# Variants of an antibody Fv designed against a Pasteurellaceae aldehyde-activating protein

Target, aldehyde-activating protein (possibly a single domain): MKGKCLCGLVSISIPENKNVHACHCGNCVRWSGSPLFSLSYQQKLDISGEDFIQCYQSSEWAERAFCKKCGTHLYYHLLGTNNYELSAGLFCSENEFTLEQEIYIDSKPSFYYLGNNVPKLTEKEFLKTLGLI

Starting Fv: VH: QVQLQESGPGLVKPSQTLSLTCSFSGFSLSISDMGAGWIRQPSGKGLEWLAHIRSHDGTYYNPSLKSRLTISKDTSKNQVSLKITSVTAADTAVYFCAHAKKREVVYRYWGQGTLVTVSS VL: DIQMTQSTSSLSASVGDRVTITCRASQSTLIDVNWYQQKPGKAVKLLIYYNSNLESGVPSRFSGSGSGTDYTLTISSLQQEDFATYFCQQALFTRWTFGQGTKLEIK

This is the structural model for those sequences.
């Protein structure tokens, strides 16, 4: 499946993946204006338009990438790994996507709720699943 | 064919600043695919990472040496440079530069190394 | 920071032997390990990247494996040109650390 930014200068190709995660952490909400809806990806990225990608190191452990022409958010990257969280909206929204879980539920702003009945992990619970704590 | 060549002063006096340059050939550093690091090896010892510069100008330093290190690039000259301030005999080593692709942390191509001796 | 430990500083083996060099991470986490070969008077050479991927031009007798805290470089049939020092490396969060090196002596 192939995703692209609004202006089309950046495109990303991945194997078919319909499993979406929602992150409610403060950085994701500030960066996206909403929870970050993402697809997890653990391989080298297949990207067209590398020269149009701008990265911002958002913490000691991660960077966030966007198209420098149109501002479309592309991915969150755990530095020094092949672990990426791709913005789900890059992939022409298909009715086949499924929300699988919410993370950082303990940091979620109070003004919204997702109506899906899925697992909701706190920061500690999520970091433990990654072996970071 | 990608090639890297270190150049340095050979001999530096204690308390001076050590300046090293890595010259790249076989591709242009003006493209977005440039990334480079500096690694040193004291005689008979292992490899110690010093600094890395990414193709989008992010810089990273060994925390134990960070206050003494500056890495920079000059894409018009196809060069990456490292400065180490206030050198001592402990900075005597062979200094390597190495290349990494964008977003990677793998040093795929290495220079031959240049010996720097700190001696009074 | 994640420390990489190569507990064996020197290893002797004969041509044709299967040799395994080990590297242990100080904690089990999201690391990938790269392996390098260093010979006197030569540039350092990448052998294996991201645990198990063979670099182009490297003989197929070299392989890498591991997960969690334990990582290995294997040479399936040792050749005379494989006399060298071998380093493992990780760079989680853009902080590179190398193992101490394992010197492989043929004889």
């Amino acid at each position: 499946m192939k995703g692209k930014c609004l202006c089309g200068l950046v495109s990303i190709s991945i194997p078919e993946n319909k499993n979406v995660h929602a992150c409610h952490c403060g950085n994701c909400v500030r960066w996206s204006g909403s929870p970050l809806f993402s697809l997890s990806y653990q391989q080298k990225l297949d990207i067209s338009g590398e020269d149009f990608i701008q990265c911002y190191q958002s913490s000691e452990w991660a960077e966030r990438a966007f198209c420098k022409k149109c501002g479309t958010h592309l991915y969150y990257h755990l530095l020094g790994t092949n672990n990426y969280e791709l913005s789900a909206g890059l992939f022409c929204s298909e009715n086949e996507f499924t929300l699988e879980q919410e993370i950082y539920i303990d940091s979620k702003p109070s003004f919204y709720y997702l109506g899906n009945n899925v697992p909701k992990l706190t920061e500690k619970e999520f970091l433990k699943t990654l072996g970071l704590i | 064919q990608v090639q890297l060549q270190e150049s340095g002063p050979g001999l530096v006096k204690p308390s001076q600043t050590l300046s090293l340059t890595c010259s790249f050939s076989g591709f242009s550093l003006s493209i977005s695919d440039m990334g480079a690091g500096w690694i040193r090896q004291p005689s008979g010892k292992g490899l110690e990472w010093l600094a890395h510069i990414r193709s989008h100008d992010g810089t990273y330093y060994n925390p134990s040496l960070k206050s003494r290190l500056t890495i920079s690039k000059d894409t018009s000259k196809n060069q990456v440079s490292l400065k180490i301030t206030s050198v001592t005999a402990a900075d005597t080593a062979v200094y390597f530069c190495a290349h990494a692709k964008k977003r990677e942390v793998v040093y795929r191509y290495w220079g031959q190394g240049t010996l720097v001796t700190v001696s009074s | 920071d994640i420390q990489m430990t190569q507990s064996t500083s020197s290893l002797s083996a004969s041509v044709g032997d299967r040799v395994t060099i080990t590297c242990r991470a100080s904690q089990s986490t999201l690391i990938d390990v790269n392996w390098y070969q260093q010979k006197p008077g030569k540039a350092v050479k990448l052998l294996i990247y991201y645990n198990s991927n063979l670099e182009s031009g490297v003989p197929s007798r070299f392989s890498g494996s591991g997960s969690g805290t334990d990582y290995t470089l294997t040479i399936s049939s040792l050749q005379q040109e494989d006399f060298a020092t071998y380093f493992c490396q990780q760079a989680l969060f853009t902080r590179w650390t190398f193992g101490q090196g394992t010197k492989l002596e043929i004889k």

The site combines target strands and loops with a little helix. Initially, heavy R54 forms a salt bridge with target E63, heavy K102 and R103 with target E50, and heavy E104 with target K44. Light F93 rests against target W61, L78 and L132, and light Y50 against target N82.

Binder residues are labelled heavy or light, and numbering is sequential along each chain. All structures and binding effects described here are computed, not measured. Each variant is compared with the parent sequence, the best design up to that point.

## 1. Heavy K102→W, heavy R103→E and light T29→M

In complex with the target, this variant is predicted to have reduced affinity. In the parent sequence, both basic heavy residues pair with target E50, heavy R103 also lies against target Y75 and H77, and light T29 grazes target L130–L132. The variant cannot be placed reliably. Removing two positive charges and adding a negative one near a glutamate is a plausible cause, although the three effects are not separated.

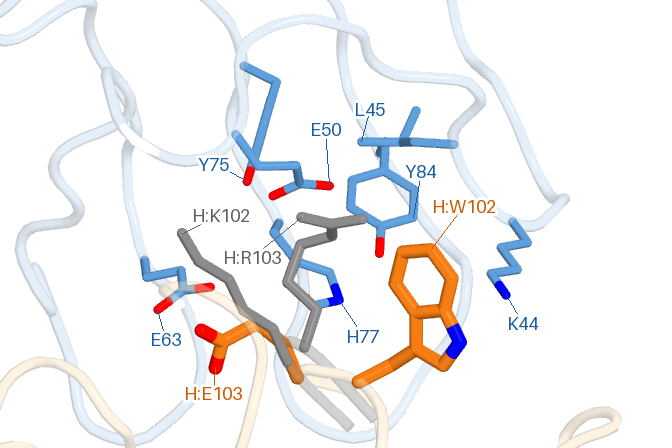
Heavy R103→E and K102→W overlaid on the earlier pose, with old side chains gray, new ones orange and target residues, including E50, Y75 and H77, blue. Dashes in these pictures mark polar contacts in a single prediction; the discussion ignores those that don't recur across predictions.

## 2. Heavy R103→K

For binding to the target, heavy R103→K is predicted to be harmful. Arginine pairs with target E50 and contacts target Y75 and H77, whereas lysine yields no dependable pose. Since the charge is conserved, the reach or flat, hydrogen-bonding guanidinium group of arginine probably matters too.

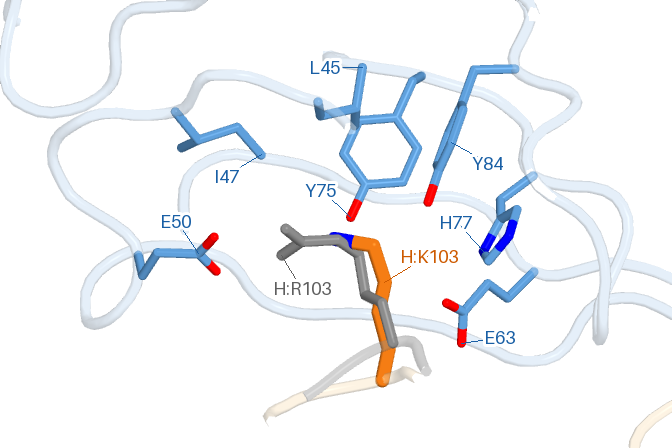
Heavy R103→K overlaid on the earlier pose near target E50, Y75 and H77.

## 3. Heavy G58→I

If heavy G58→I is introduced, the computed verdict is improved binding. Neither residue at this CDR-H2 position touches the target consistently, so contacts do not explain the gain. A β-branched residue might stiffen the loop relative to glycine. The mutation joins the parent sequence.

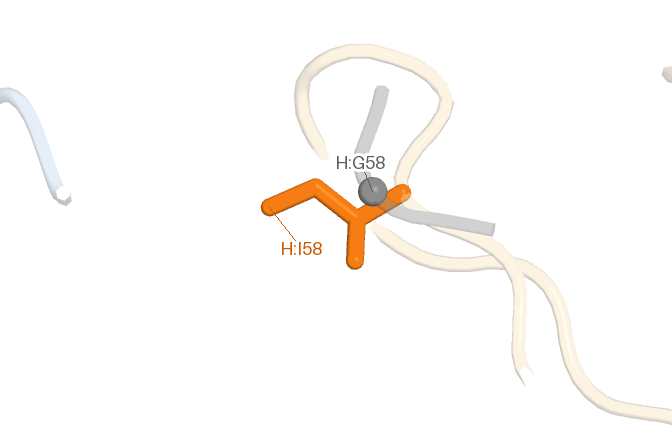
Heavy G58→I, with no target residue near enough to be drawn.

## 4. Heavy R103→H, light L30→W and light T94→V

Swapped into the parent sequence, these mutations severely impair predicted binding. Beforehand, heavy R103 pairs with target E50, light L30 contacts target L130, and light T94 brushes target L79 and G80. Afterwards, the pose is uncertain. Histidine, short and mostly neutral, is unlikely to preserve the salt bridge, but the light mutations may also contribute.

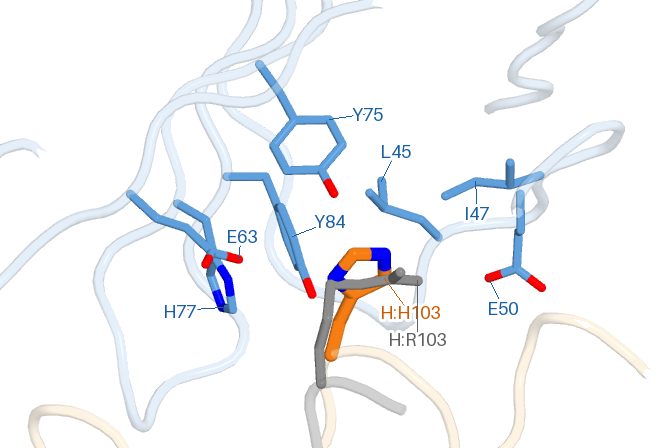
Heavy R103→H near target E50, E63, Y75 and H77.

## 5. Heavy S32→Y, R103→V and V105→E

This combination is expected to impair binding greatly. In the parent sequence, heavy S32 skims target D51, heavy R103 pairs with target E50, and heavy V105 sits against target G80. No reliable contacts can be assigned to their replacements. Losing a cation and adding an anion near an acidic surface may be responsible, though no single mutation is isolated.

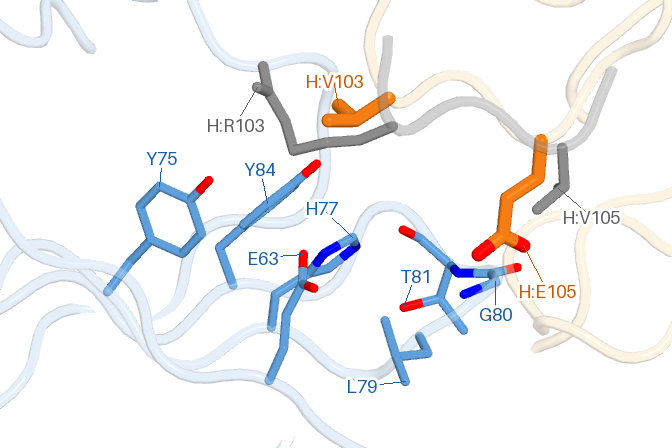
Heavy R103→V and V105→E overlaid on the earlier pose near target E63, Y75 and G80.

## 6. Light L92→T

What light L92→T does to modelled binding is weaken it. This CDR-L3 leucine only grazes target L79–T81. Threonine settles against target T81, but light L30 loses its contact with target L130, and heavy D33 comes near the like-charged target E50. These indirect costs appear to outweigh the local gain.

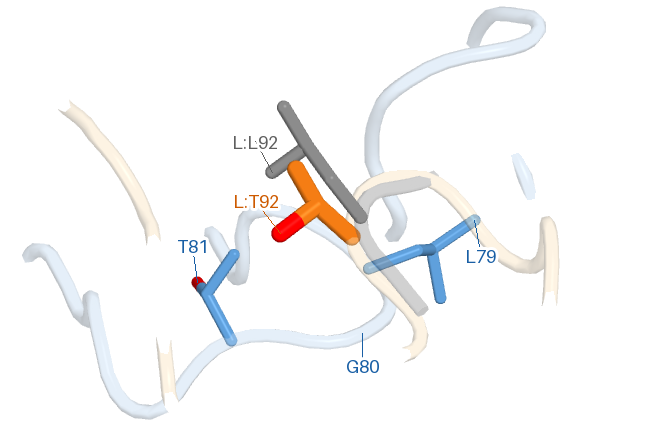
Light L92→T beside target L79, G80 and T81.

## 7. Heavy R103→Y

In the complex, heavy R103→Y is predicted to be a strongly affinity-reducing mutation. Tyrosine cannot reproduce the salt bridge to target E50, and the variant has no well-defined pose. A large, flat side chain without charge thus seems insufficient at this CDR-H3 position.

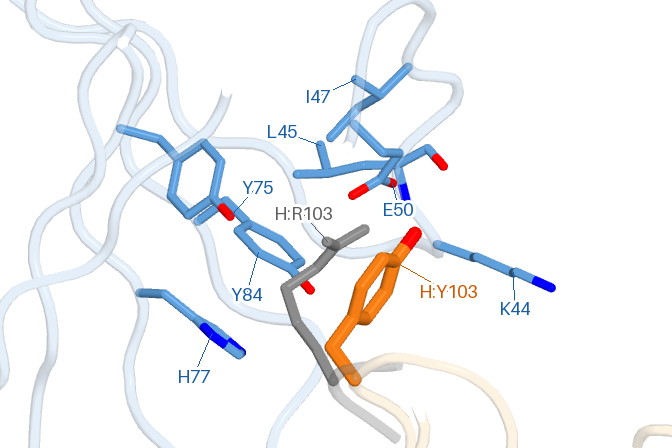
Heavy R103→Y overlaid on the earlier pose near target E50, Y75 and H77.

## 8. Heavy R54→N

For predicted binding, heavy R54→N is very harmful. The CDR-H2 arginine forms a salt bridge with target E63, and with asparagine the Fv cannot be positioned with confidence. The shorter, neutral amide presumably removes an electrostatic anchor.

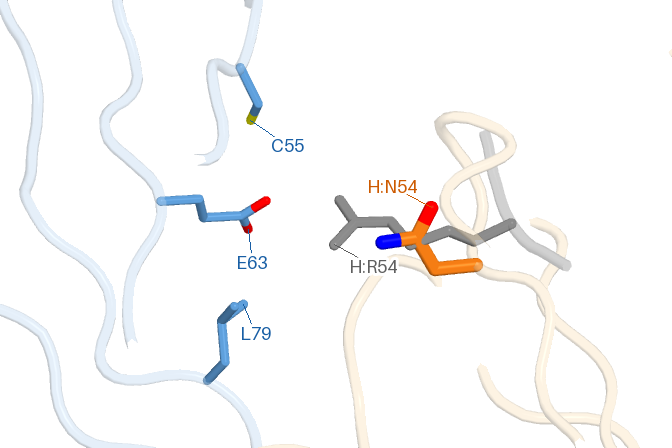
Heavy R54→N near target C55, E63 and L79.

## 9. Light Y50→V

With light Y50→V introduced, the predicted verdict is improvement. The CDR-L2 tyrosine contacts target N82, while valine makes no persistent contact. Elsewhere, heavy R103 gains packing against target Y84, so the benefit may be indirect. The mutation is carried forward alongside heavy I58.

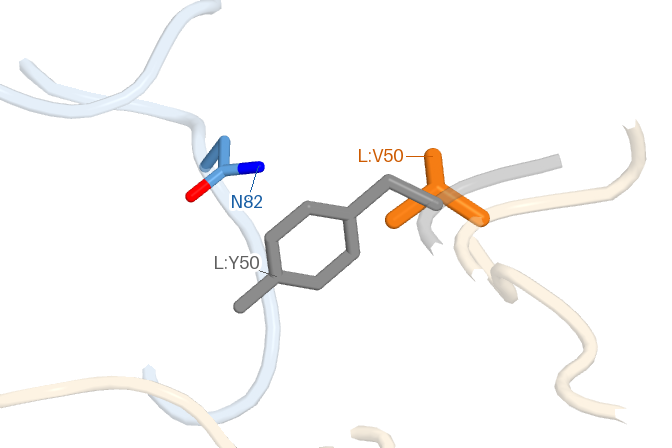
Light Y50→V beside target N82.

## 10. Light L92→T with light V50 present

Swapped into the updated parent sequence, light L92→T again impairs computed binding. Both side chains make only glancing contact with target L79–T81. However, light T29 loses its hydrogen bond to the backbone of target G131, and light F93 parts from target L132. In both backgrounds, leucine seems to help hold neighbouring light residues against the target's C-terminal end.

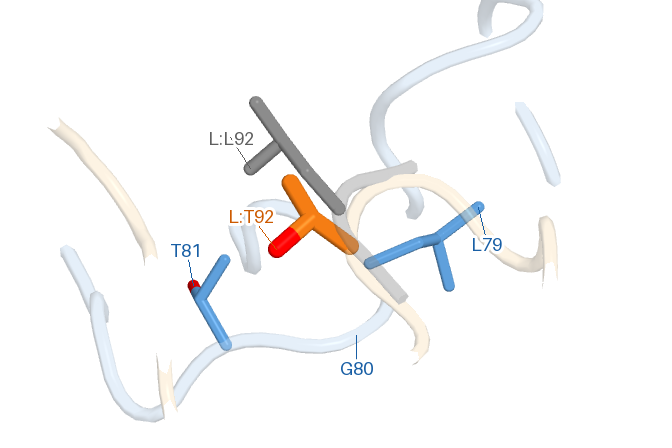
Light L92→T with target L79, G80 and T81.

## 11. Heavy S55→Y, heavy H56→N and light V50→Y

Together, these mutations are expected to improve binding greatly. Heavy Y55 lightly touches target C55 and E63, where serine had no lasting contact. Heavy N56 hydrogen-bonds to target Q57, replacing the histidine's marginal contacts with target D51, I53 and K68. Unlike valine, the restored light Y50 lies along target G80, T81 and N82.

The pose also shifts. Heavy R54 gains a hydrogen bond to target Q57 and packs against target Q57 and L79. Heavy R103 leaves target Y84, heavy V105 leaves target G80, and light F93 loses its backbone hydrogen bond with target L79. The new pose may suit light Y50 better than the old one did, but credit cannot be divided among the mutations. All three enter the parent sequence.

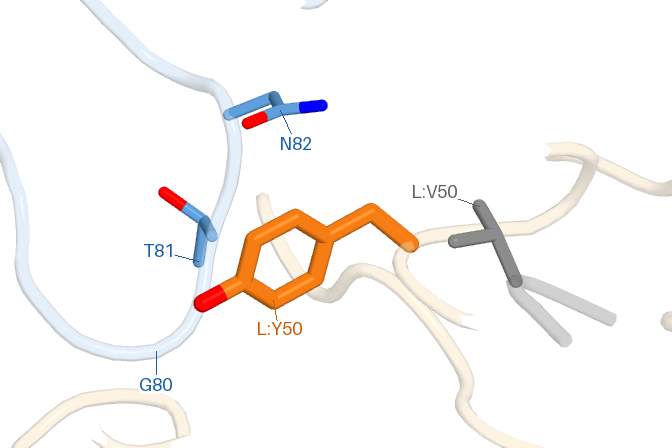
Light V50→Y beside target G80, T81 and N82.

## 12. Light F93→I

The predicted effect of light F93→I is to weaken binding sharply. Phenylalanine fits against a hydrophobic cluster of target W61, L78 and L132. Isoleucine instead contacts target L79 and forms a backbone hydrogen bond with it, while light T94 trades packing against target L79 for target E60. The smaller, branched side chain apparently cannot span the cluster as the ring does.

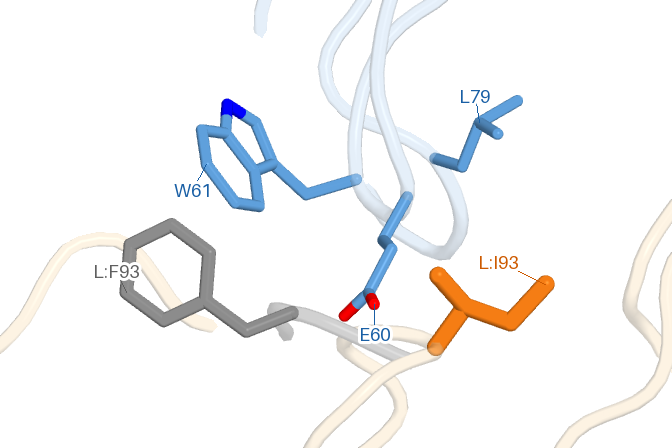
Light F93→I near target E60, W61 and L79, with the old binder overlaid on the new pose.

## 13. Light Y50→D, L92→S and T94→D

In complex with the target, this variant has much lower predicted affinity. In the parent sequence, light Y50 covers target G80–N82 and light L92 contacts target L78. Light T94 meets target W61 and L79 and hydrogen-bonds to the backbone of target E60. The variant's pose is unresolved. Small polar replacements probably sacrifice packing, and light D94 may repel target E60, but their individual shares are unknown.

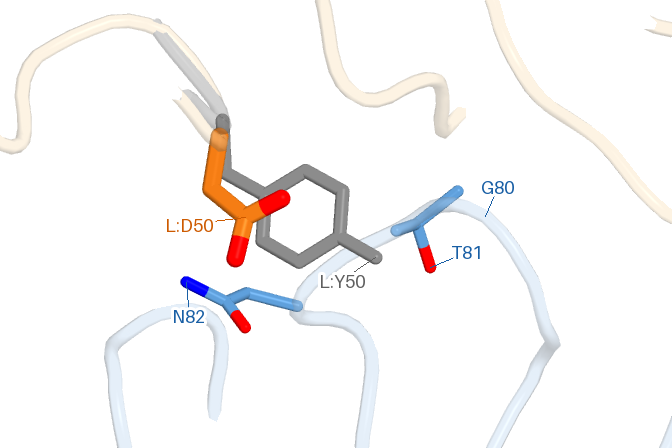
Light Y50→D overlaid on the earlier pose beside target G80, T81 and N82.

## 14. Light Y50→R

For binding to the target, light Y50→R is computed to be very harmful. Tyrosine rests on the target G80–N82 loop, whereas arginine gives no trustworthy pose. Because valine was favored in an earlier background, the penalty may reflect adding a long, charged side chain beside this uncharged stretch as well as losing the ring.

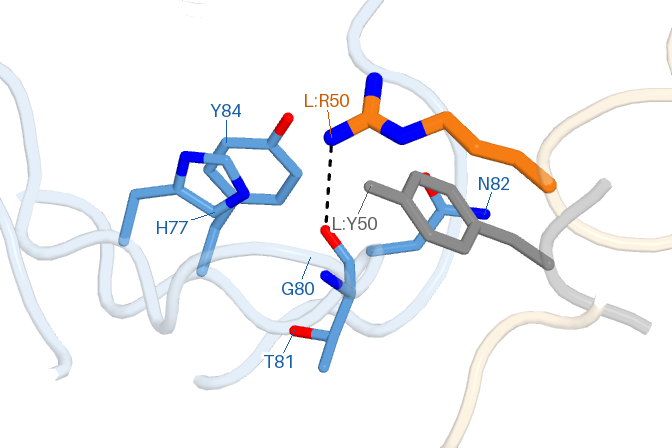
Light Y50→R near target H77, G80, T81, N82 and Y84.

## Final design

Variant 11 is the best overall and is predicted to bind far better than the starting Fv. Its net mutations are heavy S55→Y, H56→N and G58→I, all in CDR-H2.

Final Fv: VH: QVQLQESGPGLVKPSQTLSLTCSFSGFSLSISDMGAGWIRQPSGKGLEWLAHIRYNDITYYNPSLKSRLTISKDTSKNQVSLKITSVTAADTAVYFCAHAKKREVVYRYWGQGTLVTVSS VL: DIQMTQSTSSLSASVGDRVTITCRASQSTLIDVNWYQQKPGKAVKLLIYYNSNLESGVPSRFSGSGSGTDYTLTISSLQQEDFATYFCQQALFTRWTFGQGTKLEIK

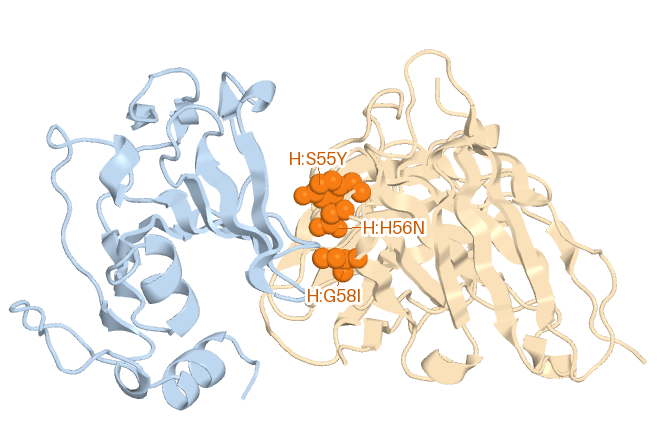
The whole final complex, with the target pale blue, the binder pale orange and side chains that differ from the start as orange spheres.

## What the target wants from a binder

On the heavy chain, the predictions favor arginine at positions 54 and 103. In the confidently modelled final interface, both pair with target E63, although heavy R103 pairs with target E50 in earlier poses. Heavy R54, N56 and Y60 hydrogen-bond to target Q57, and heavy I58 now packs against it. Heavy Y55 and N56 are supported only as part of a combination.

On the light chain, the predictions favor an aromatic F93 against target W61, L78 and L132, a hydrophobic L92 against target L78 and, in the final pose, Y50 along target G80–N82. Light L30 and T94 add packing and hydrogen bonds, though neither is varied alone.

The predictions argue against replacing either heavy arginine, even with lysine at position 103, against smaller side chains at light 92 and 93, and against charge at light 50.